# Mutating a nanobody against a DUF5655 protein

The target was a DUF5655 domain-containing protein from Eubacteriales.

Target sequence: MDQEKLDLFFAKKPQLKSLFLTLDGMLRQRYGSLFFKVQKSQISFCDPRPFCWVWLPIRDGIKGRPEEYLVVSFGLDHEIRHSRLIEAVEPYPGRWTHHTIVSKETELDEELMGWILEAHEWMVNK

Starting nanobody, numbered sequentially rather than by an antibody scheme: QVQLQESGGGTVQPGGSLKLSCSAAPEDADYIALMGWFRQAPGQEREFVAGILLSIDITYYADSVKGRFTISRDNAMNAVYLQMNSVKAEDTAVYYCAARLSLLNNPNAGRDLYWGQGTQVTVSS

Predicted starting complex, target first:
């Protein structure tokens, strides 16, 4: 994994890197073959196909949002309606991409992990 | 209100290639979550062809076009392209660009799709 790419990805918001690495550690504890790819606009968690994405918001200063946060995205074959899920998009029938935000380590909780684990199971079985 | 500009339609021989493009105004580009292509042949309902989830660059394809068509984006030009290869007679249709706004980047947005005016693709020998 290219540490330089990870530093560049978080260059404008370096404190979010530690939050990302906490998420990585939690997922890696569960999935021994897990890896992530750093791309221009997102990081994808893979085992071996992508099932969870991390990216930074393209707009700052949206009312009601934390000053700094990660966007965490995952796909399921159905829509979950929950207050933590800011957006759910169905780009193809039966494929729902969900977005949530994470601004602190306490938000990397069992609820979020449960959704990501469900997304991993869907990725494996499809 | 999002305005979409389509181009690239025309006549192509079976087995040939054609590239469609769709652009959004720069002021709208940051608010779009999903862009894609639908098509409608005479006497048929509009059907999904391909889409791209712009936030994380995930692409989706209808089974009928997988392996033949490729959707892509150009961040600098705020444009989405549909590369159509190995075209068949059944690909003849009006192709429509569609977009949906992001609630993440625009909390007041609705979930409605915005449509281009369409561009004709005709596959004939």
């Amino acid at each position: 994994m290219d540490q330089e790419k990870l530093d560049l990805f978080f260059a404008k918001k370096p404190q979010l890197k530690s939050l990302f690495l906490t998420l990585d550690g939690m997922l890696r504890q569960r999935y021994g073959s897990l890896f992530f790819k750093v791309q221009k606009s997102q990081i994808s968690f893979c085992d071996p196909r992508p099932f969870c994405w991390v990216w930074l918001p393209i707009r700052d200063g949206i009312k009601g949002r934390p000053e700094e946060y990660l966007v965490v995205s995952f796909g399921l074959d159905h829509e979950i309606r929950h207050s933590r899920l800011i957006e759910a998009v169905e780009p193809y029938p039966g494929r729902w991409t969900h977005h949530t935000i994470v601004s602190k380590e306490t938000e990397l909780d069992e609820e979020l992990m449960g959704w990501i684990l469900e997304a991993h199971e869907w990725m494996v079985n499809k | 209100q999002v305005q979409l500009q389509e181009s690239g339609g025309g006549t192509v021989q079976p087995g040939g290639s054609l590239k469609l493009s769709c652009s959004a105004a720069p002021e709208d580009a940051d608010y779009i979550a999903l862009m894609g292509w639908f098509r409608q042949a005479p006497g048929q309902e509009r059907e999904f062809v391909a889409g791209i989830l712009l936030s994380i660059d995930i692409t989706y394809y209808a089974d009928s076009v997988k392996g033949r068509f490729t959707i892509s984006r150009d961040n600098a030009m705020n444009a989405v392209y549909l590369q159509m290869n190995s075209v068949k007679a059944e690909d003849t249709a009006v192709y429509y660009c569609a977009a949906r706004l992001s609630l993440l980047n625009n909390p007041n947005a609705g979930r409605d799709l915005y449509w281009g005016q369409g561009t004709q693709v005709t596959v004939s020998s």

Every structure and outcome described here came from computation, and no affinity was measured.

## Trial 1: Y31R/L104I

The binder's Tyr31, in CDR1, lay against target Arg59. Its Leu104, in CDR3, packed against target Trp55, Val71 and Ile86 and made backbone hydrogen bonds to Arg65 and Glu87.

Computed binding was essentially unchanged, and the starting design remained the current lead. Arg31 only grazed Arg59, while Ile104 kept the hydrophobic contacts, added target His99 and lost the Glu87 bond. The site around position 104 apparently accepted another aliphatic side chain of the same size.

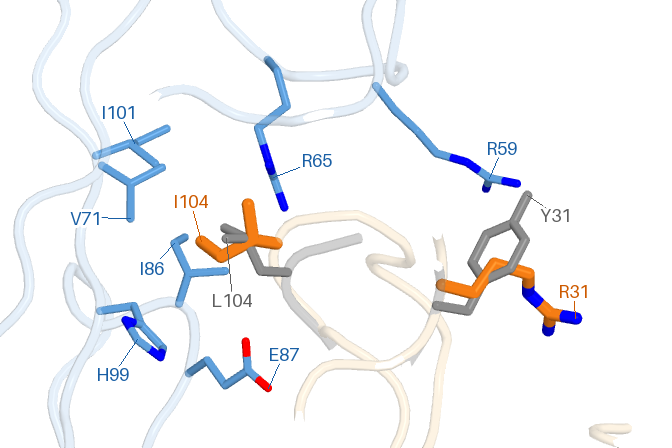
Y31R/L104I near target Arg59, Val71, Ile86 and His99, with old side chains in gray, new ones in orange and target residues in blue. These views use one predicted model apiece and draw its polar contacts as dashes; the description keeps to bonds found in a majority of the models.

## Trial 2: S55M/S102K

Ser55, in the binder's CDR2, rested on target Trp55, and Ser102, in CDR3, hydrogen-bonded to target Glu87.

The pair underperformed in silico and was discarded. No reliable binding mode emerged. A long lysine may have fitted poorly where a small serine had approached Glu87, despite its complementary charge, but the two effects could not be separated.

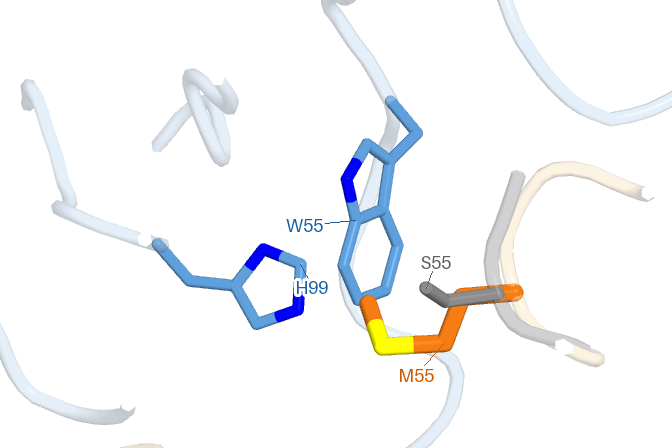
S55M beside target Trp55 and His99, with the variant superimposed on the earlier design's pose.

## Trial 3: I56V/R100Q

The binder's Ile56, in CDR2, contacted target Gln42, Trp53 and Trp55, with a backbone hydrogen bond to Gln42. Arg100, in CDR3, only brushed target Glu90.

Computed binding went down, and neither mutation was kept. The complex could not be modelled with confidence. Valine, one carbon shorter, may have covered the tryptophans less well, although losing the arginine's charge could also have mattered.

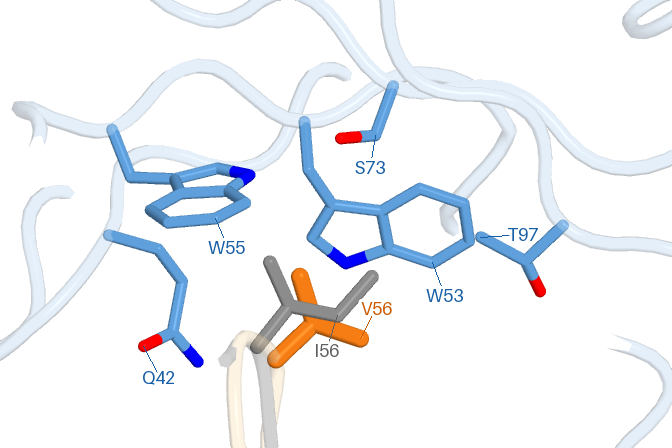
I56V among target Gln42, Trp53 and Trp55.

## Trial 4: S55R/I58T

Both mutations fell in the binder's CDR2, where Ser55 touched target Trp55 and Ile58 touched target Trp53.

This variant outperformed the starting design in silico and became the current lead. Arg55 reached both Trp55 and the target's Ile58, while Thr58 stayed on Trp53. Elsewhere, binder Leu104 gained target His99, but Ile56 lost its contacts with target Gln42, and a salt bridge from binder Arg111 to target Glu79 disappeared. Arginine's longer reach may have helped, though the mixed changes left the cause uncertain.

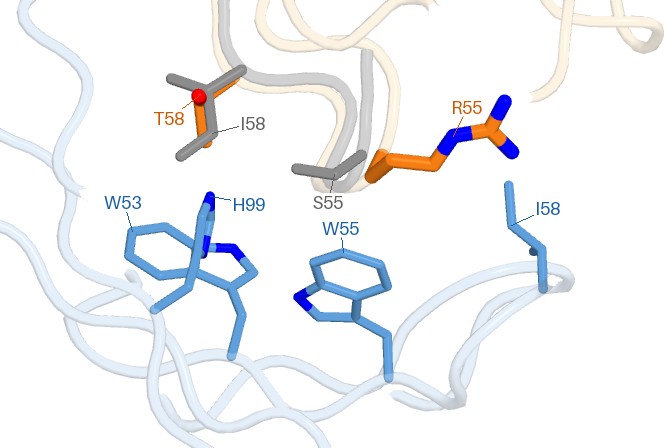
S55R/I58T with target Trp53, Trp55 and Ile58.

## Trial 5: Y60L/L104K

The binder's Tyr60, in CDR2, packed against a target loop at Pro91, Tyr92 and Arg95. Leu104 sat among target Trp55, Val71, Ile86 and His99.

Computed binding fell sharply, so the current lead stood. The variant had no dependable placement on the target. Leucine removed an aromatic ring from one patch and lysine brought a charge into a largely hydrophobic one; either could have been costly.

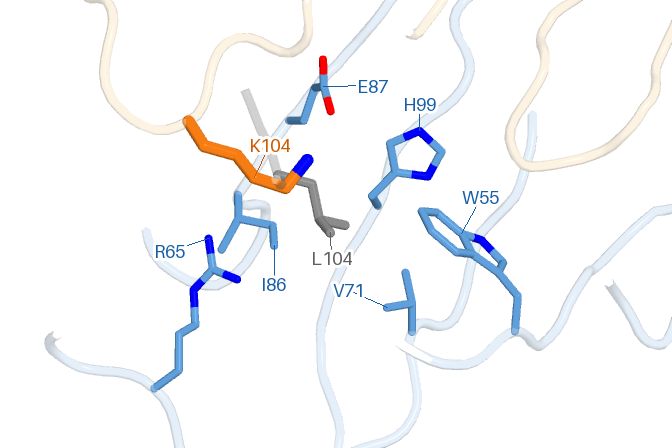
L104K near target Trp55, Val71, Ile86 and His99, with the variant overlaid on the earlier design's pose.

## Trial 6: Y60K

This time binder Tyr60, the partner of target Pro91, Tyr92 and Arg95, was changed alone.

The mutant underperformed badly in silico and was dropped. Its position on the target was uncertain. A flexible lysine probably could not replace the flat face that tyrosine offered to the proline and tyrosine rings, and its charge may have been unwelcome near Arg95.

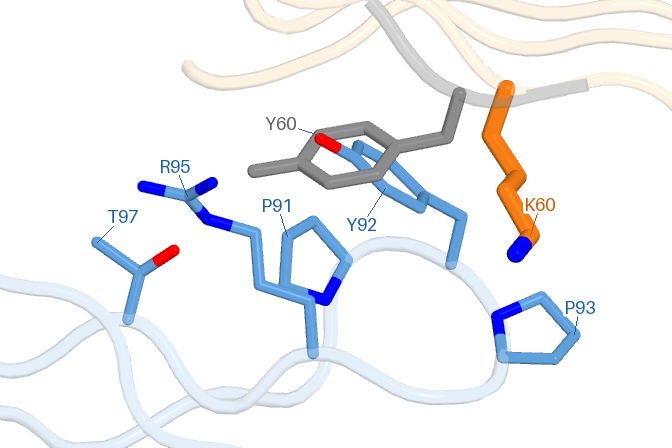
Y60K beside target Pro91, Tyr92 and Arg95.

## Trial 7: Y60W

Tryptophan, a larger aromatic residue, replaced the same binder tyrosine against the target's Pro91–Arg95 loop.

Computed binding again went down steeply, and Tyr60 stayed. No convincing complex was predicted. Aromatic character alone was evidently insufficient, which suggested that the loop suited tyrosine's particular size and shape, or perhaps its hydroxyl.

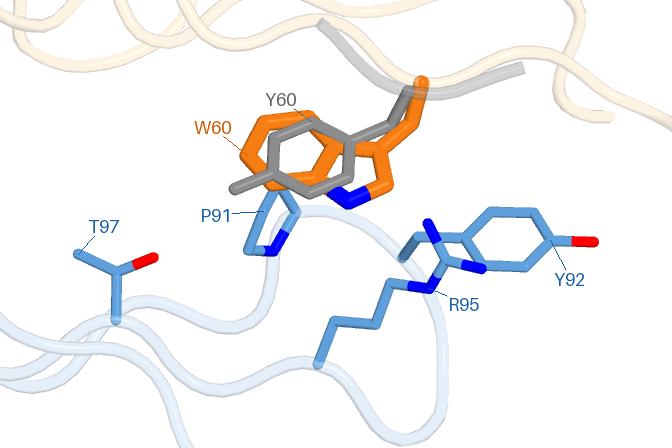
Y60W against target Pro91, Tyr92 and Arg95.

## Trial 8: R55N

In the current lead, binder Arg55 spanned target Trp55 and Ile58.

Asparagine made no appreciable difference to computed binding and was not adopted. Asn55 touched only Trp55, and a hydrogen bond between the binder's framework Arg73 and target Ser41 was lost. Neither arginine's charge nor its reach to Ile58 therefore seemed essential.

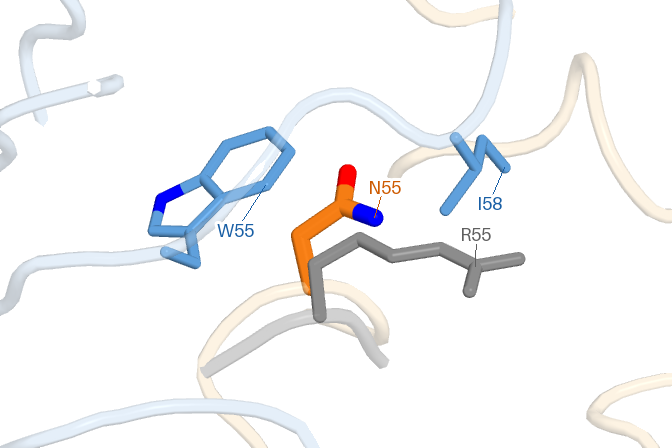
R55N next to target Trp55 and Ile58.

## Trial 9: L103V/N105L

In the binder's CDR3, Leu103 packed against target Glu87 and formed a backbone hydrogen bond with it. Asn105 lay on target Ile58.

Computed binding went up, and both mutations entered the current lead. Val103 kept the hydrogen bond without the packing, and Leu105 contacted target Trp55. Binder Asp30 gained a contact with target Arg59, while Arg55 lost target Ile58, Ile56 lost target Trp55, and Leu104 lost its bond to Glu87. Replacing an amide with a hydrocarbon at this nonpolar patch was a plausible benefit, although neither mutation was tested alone.

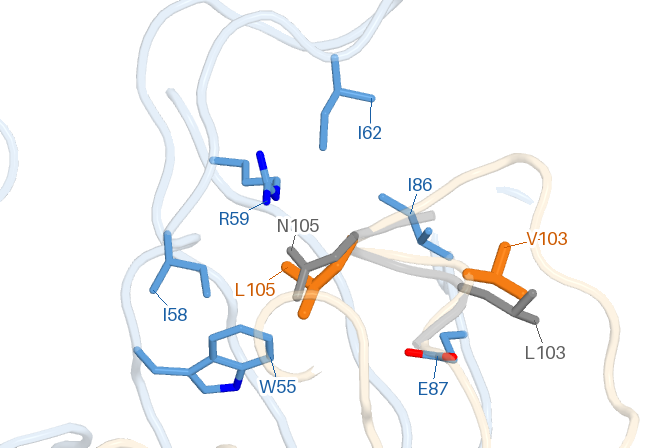
L103V/N105L near target Trp55, Ile58 and Glu87.

## Trial 10: I56Q/L101F

Binder Ile56 now packed only on target Trp53, and Leu101, in CDR3, had marginal contact with target Glu87.

The combination underperformed by a wide margin in silico and was set aside. It yielded no trustworthy model of the complex. Glutamine's polar amide may have suited the tryptophan surface poorly, or phenylalanine may have disturbed CDR3.

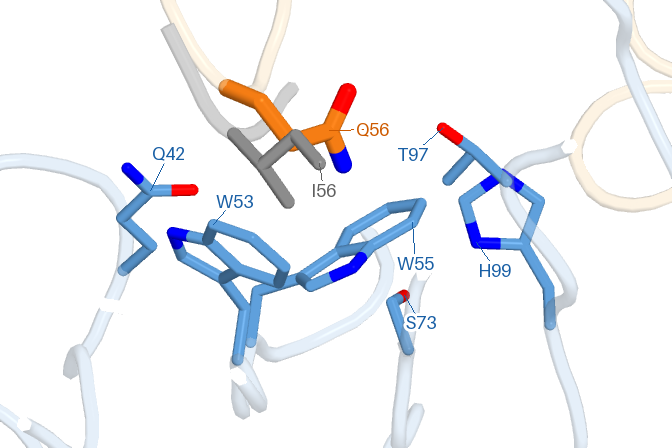
I56Q facing target Gln42, Trp53 and Trp55.

## Trial 11: L104Y/L105M

The binder's Leu104 contacted target Trp55, Val71, Ile86, Glu87 and His99, with a backbone hydrogen bond to Arg65. Its neighbor Leu105 rested on Trp55.

A large drop in computed binding left the current lead in place. The prediction did not settle on a binding mode. A site that had accepted leucine and isoleucine may have been too tight for tyrosine, though methionine's contribution was unknown.

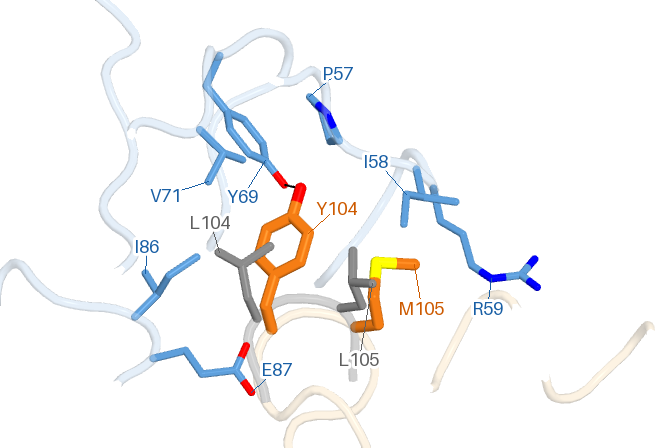
L104Y/L105M near target Ile58, Val71, Ile86 and Glu87.

## Trial 12: R55M/I56L

Binder Arg55 and Ile56 lay on target Trp55 and Trp53, respectively.

The double mutant outperformed the current lead in silico and replaced it. Met55 contacted target Trp55 and Ile58, while Leu56 covered both tryptophans and restored the backbone hydrogen bond to target Gln42. Binder Tyr31, Phe48 and Val103 gained packing on target Ile58, Pro93 and Glu87, respectively, whereas Asp30 lost its contacts with Ile58 and Arg59, including a salt bridge.

The two nonpolar side chains probably matched the aromatic surface better. Methionine's presence here also pointed toward S102K as the likelier problem in trial 2.

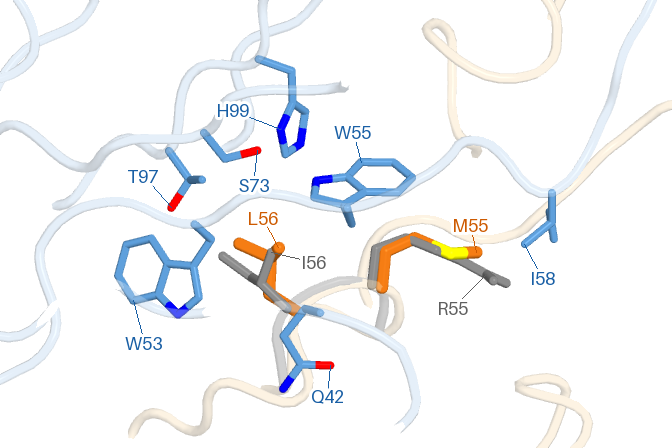
R55M/I56L with target Gln42, Trp53, Trp55 and Ile58.

## Trial 13: L56K/S102I

Binder Leu56 bridged target Trp53 and Trp55 and bonded to Gln42 through the backbone. Ser102 by now scarcely reached target Glu87.

Computed binding went down heavily, and both mutations were rejected. No credible arrangement of the partners was found. Lysine may have been hard to bury against the tryptophans, or isoleucine may have crowded a position better suited to a small residue.

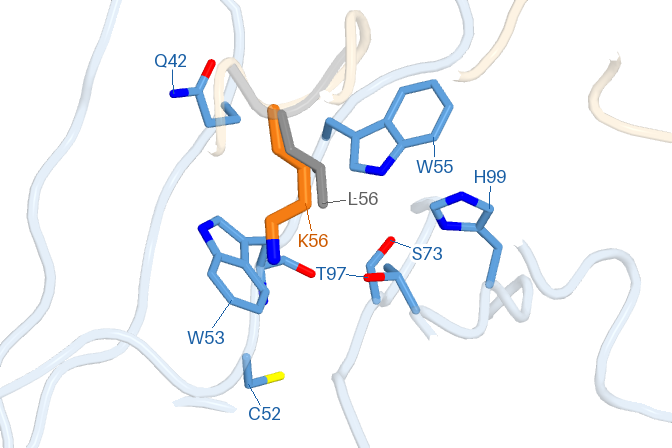
L56K near target Gln42, Trp53 and Trp55, with the variant placed on the earlier design's pose.

## Trial 14: T58I

This mutation returned binder position 58, where threonine touched target Trp53, to its original isoleucine.

Computed binding rose, making this the current lead. Ile58 still packed on Trp53. Binder Phe48 gained target Pro91 and Arg100 gained target Val89, while Leu53, Val103 and Leu105 lost packing on target Val89, Glu87 and Pro57, respectively. A fully nonpolar side chain likely complemented the indole ring better, hinting that trial 4 had improved in spite of its threonine.

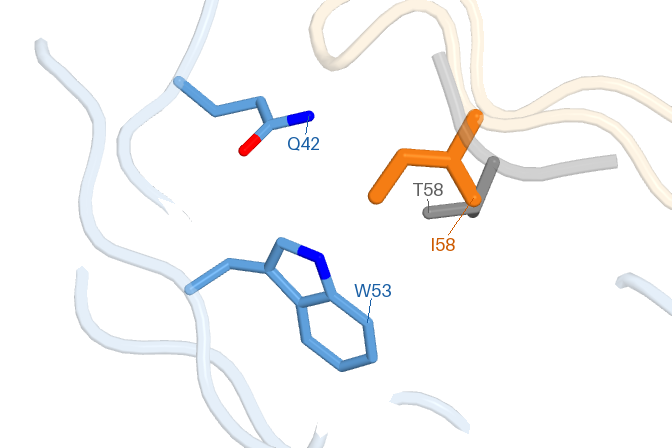
T58I beside target Trp53 and Gln42.

## Trial 15: I58W/P107Y

Binder Ile58 packed on target Trp53, and Pro107, in CDR3, packed on target Ile62.

The variant severely underperformed in silico and was not retained. The nanobody adopted a different pose, with Trp58 against target Gly75, Arg95, Trp96, Thr97 and Trp122, and Tyr107 making no consistent contact. Extra bulk at 58 or the loss of proline's constraint on CDR3 may have undermined the earlier fit.

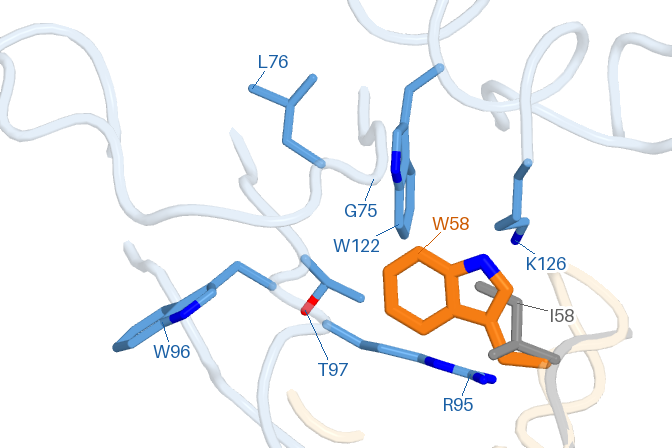
I58W near target Arg95, Trp96, Thr97 and Trp122, with the old binder superimposed on the new pose.

## The final design

The best design came from trial 14 and carried S55M/I56L/L103V/N105L. It far outperformed the starting nanobody in silico, and its interface was predicted with confidence.

Final sequence: QVQLQESGGGTVQPGGSLKLSCSAAPEDADYIALMGWFRQAPGQEREFVAGILLMLDITYYADSVKGRFTISRDNAMNAVYLQMNSVKAEDTAVYYCAARLSVLLNPNAGRDLYWGQGTQVTVSS

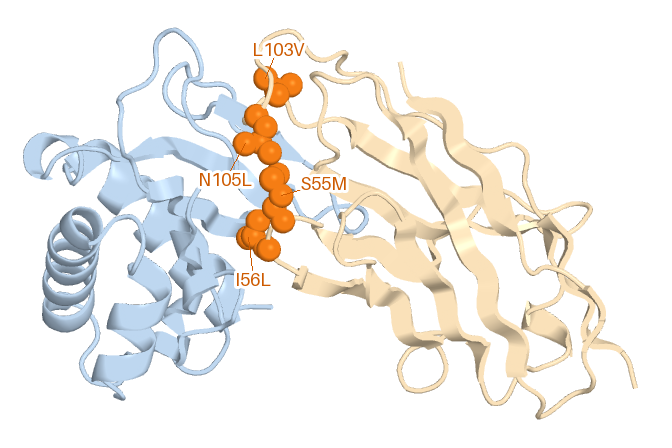
The final complex, with the target in pale blue, the binder in pale orange and side chains that differ from the start as orange spheres.

## What this target wanted from a binder

The predictions favored medium-sized nonpolar side chains over target Trp53 and Trp55, supplied by binder Met55, Leu56 and Ile58. Position 55 was permissive, also accepting arginine or asparagine, whereas 56 appeared to need leucine or isoleucine.

In CDR3, they favored leucine or isoleucine at 104, among target Trp55, Val71, Ile86 and His99. Binder Leu105 and Pro107 added packing on target Ile58 and Ile62, and positions 103 to 105 made backbone hydrogen bonds to target Glu87, Arg65 and Arg59. At the target's Pro91–Tyr92 loop, they favored tyrosine at binder position 60, supported by framework Phe48.

The clearest changes to avoid were lysine and tryptophan at 60, each of which sharply lowered computed binding alone. Other warnings came from paired mutations and were less certain: leucine at 60, small or polar residues at 56, larger replacements for Ser102, lysine or tyrosine at 104, and bulky aromatics at 58, 101 or 107.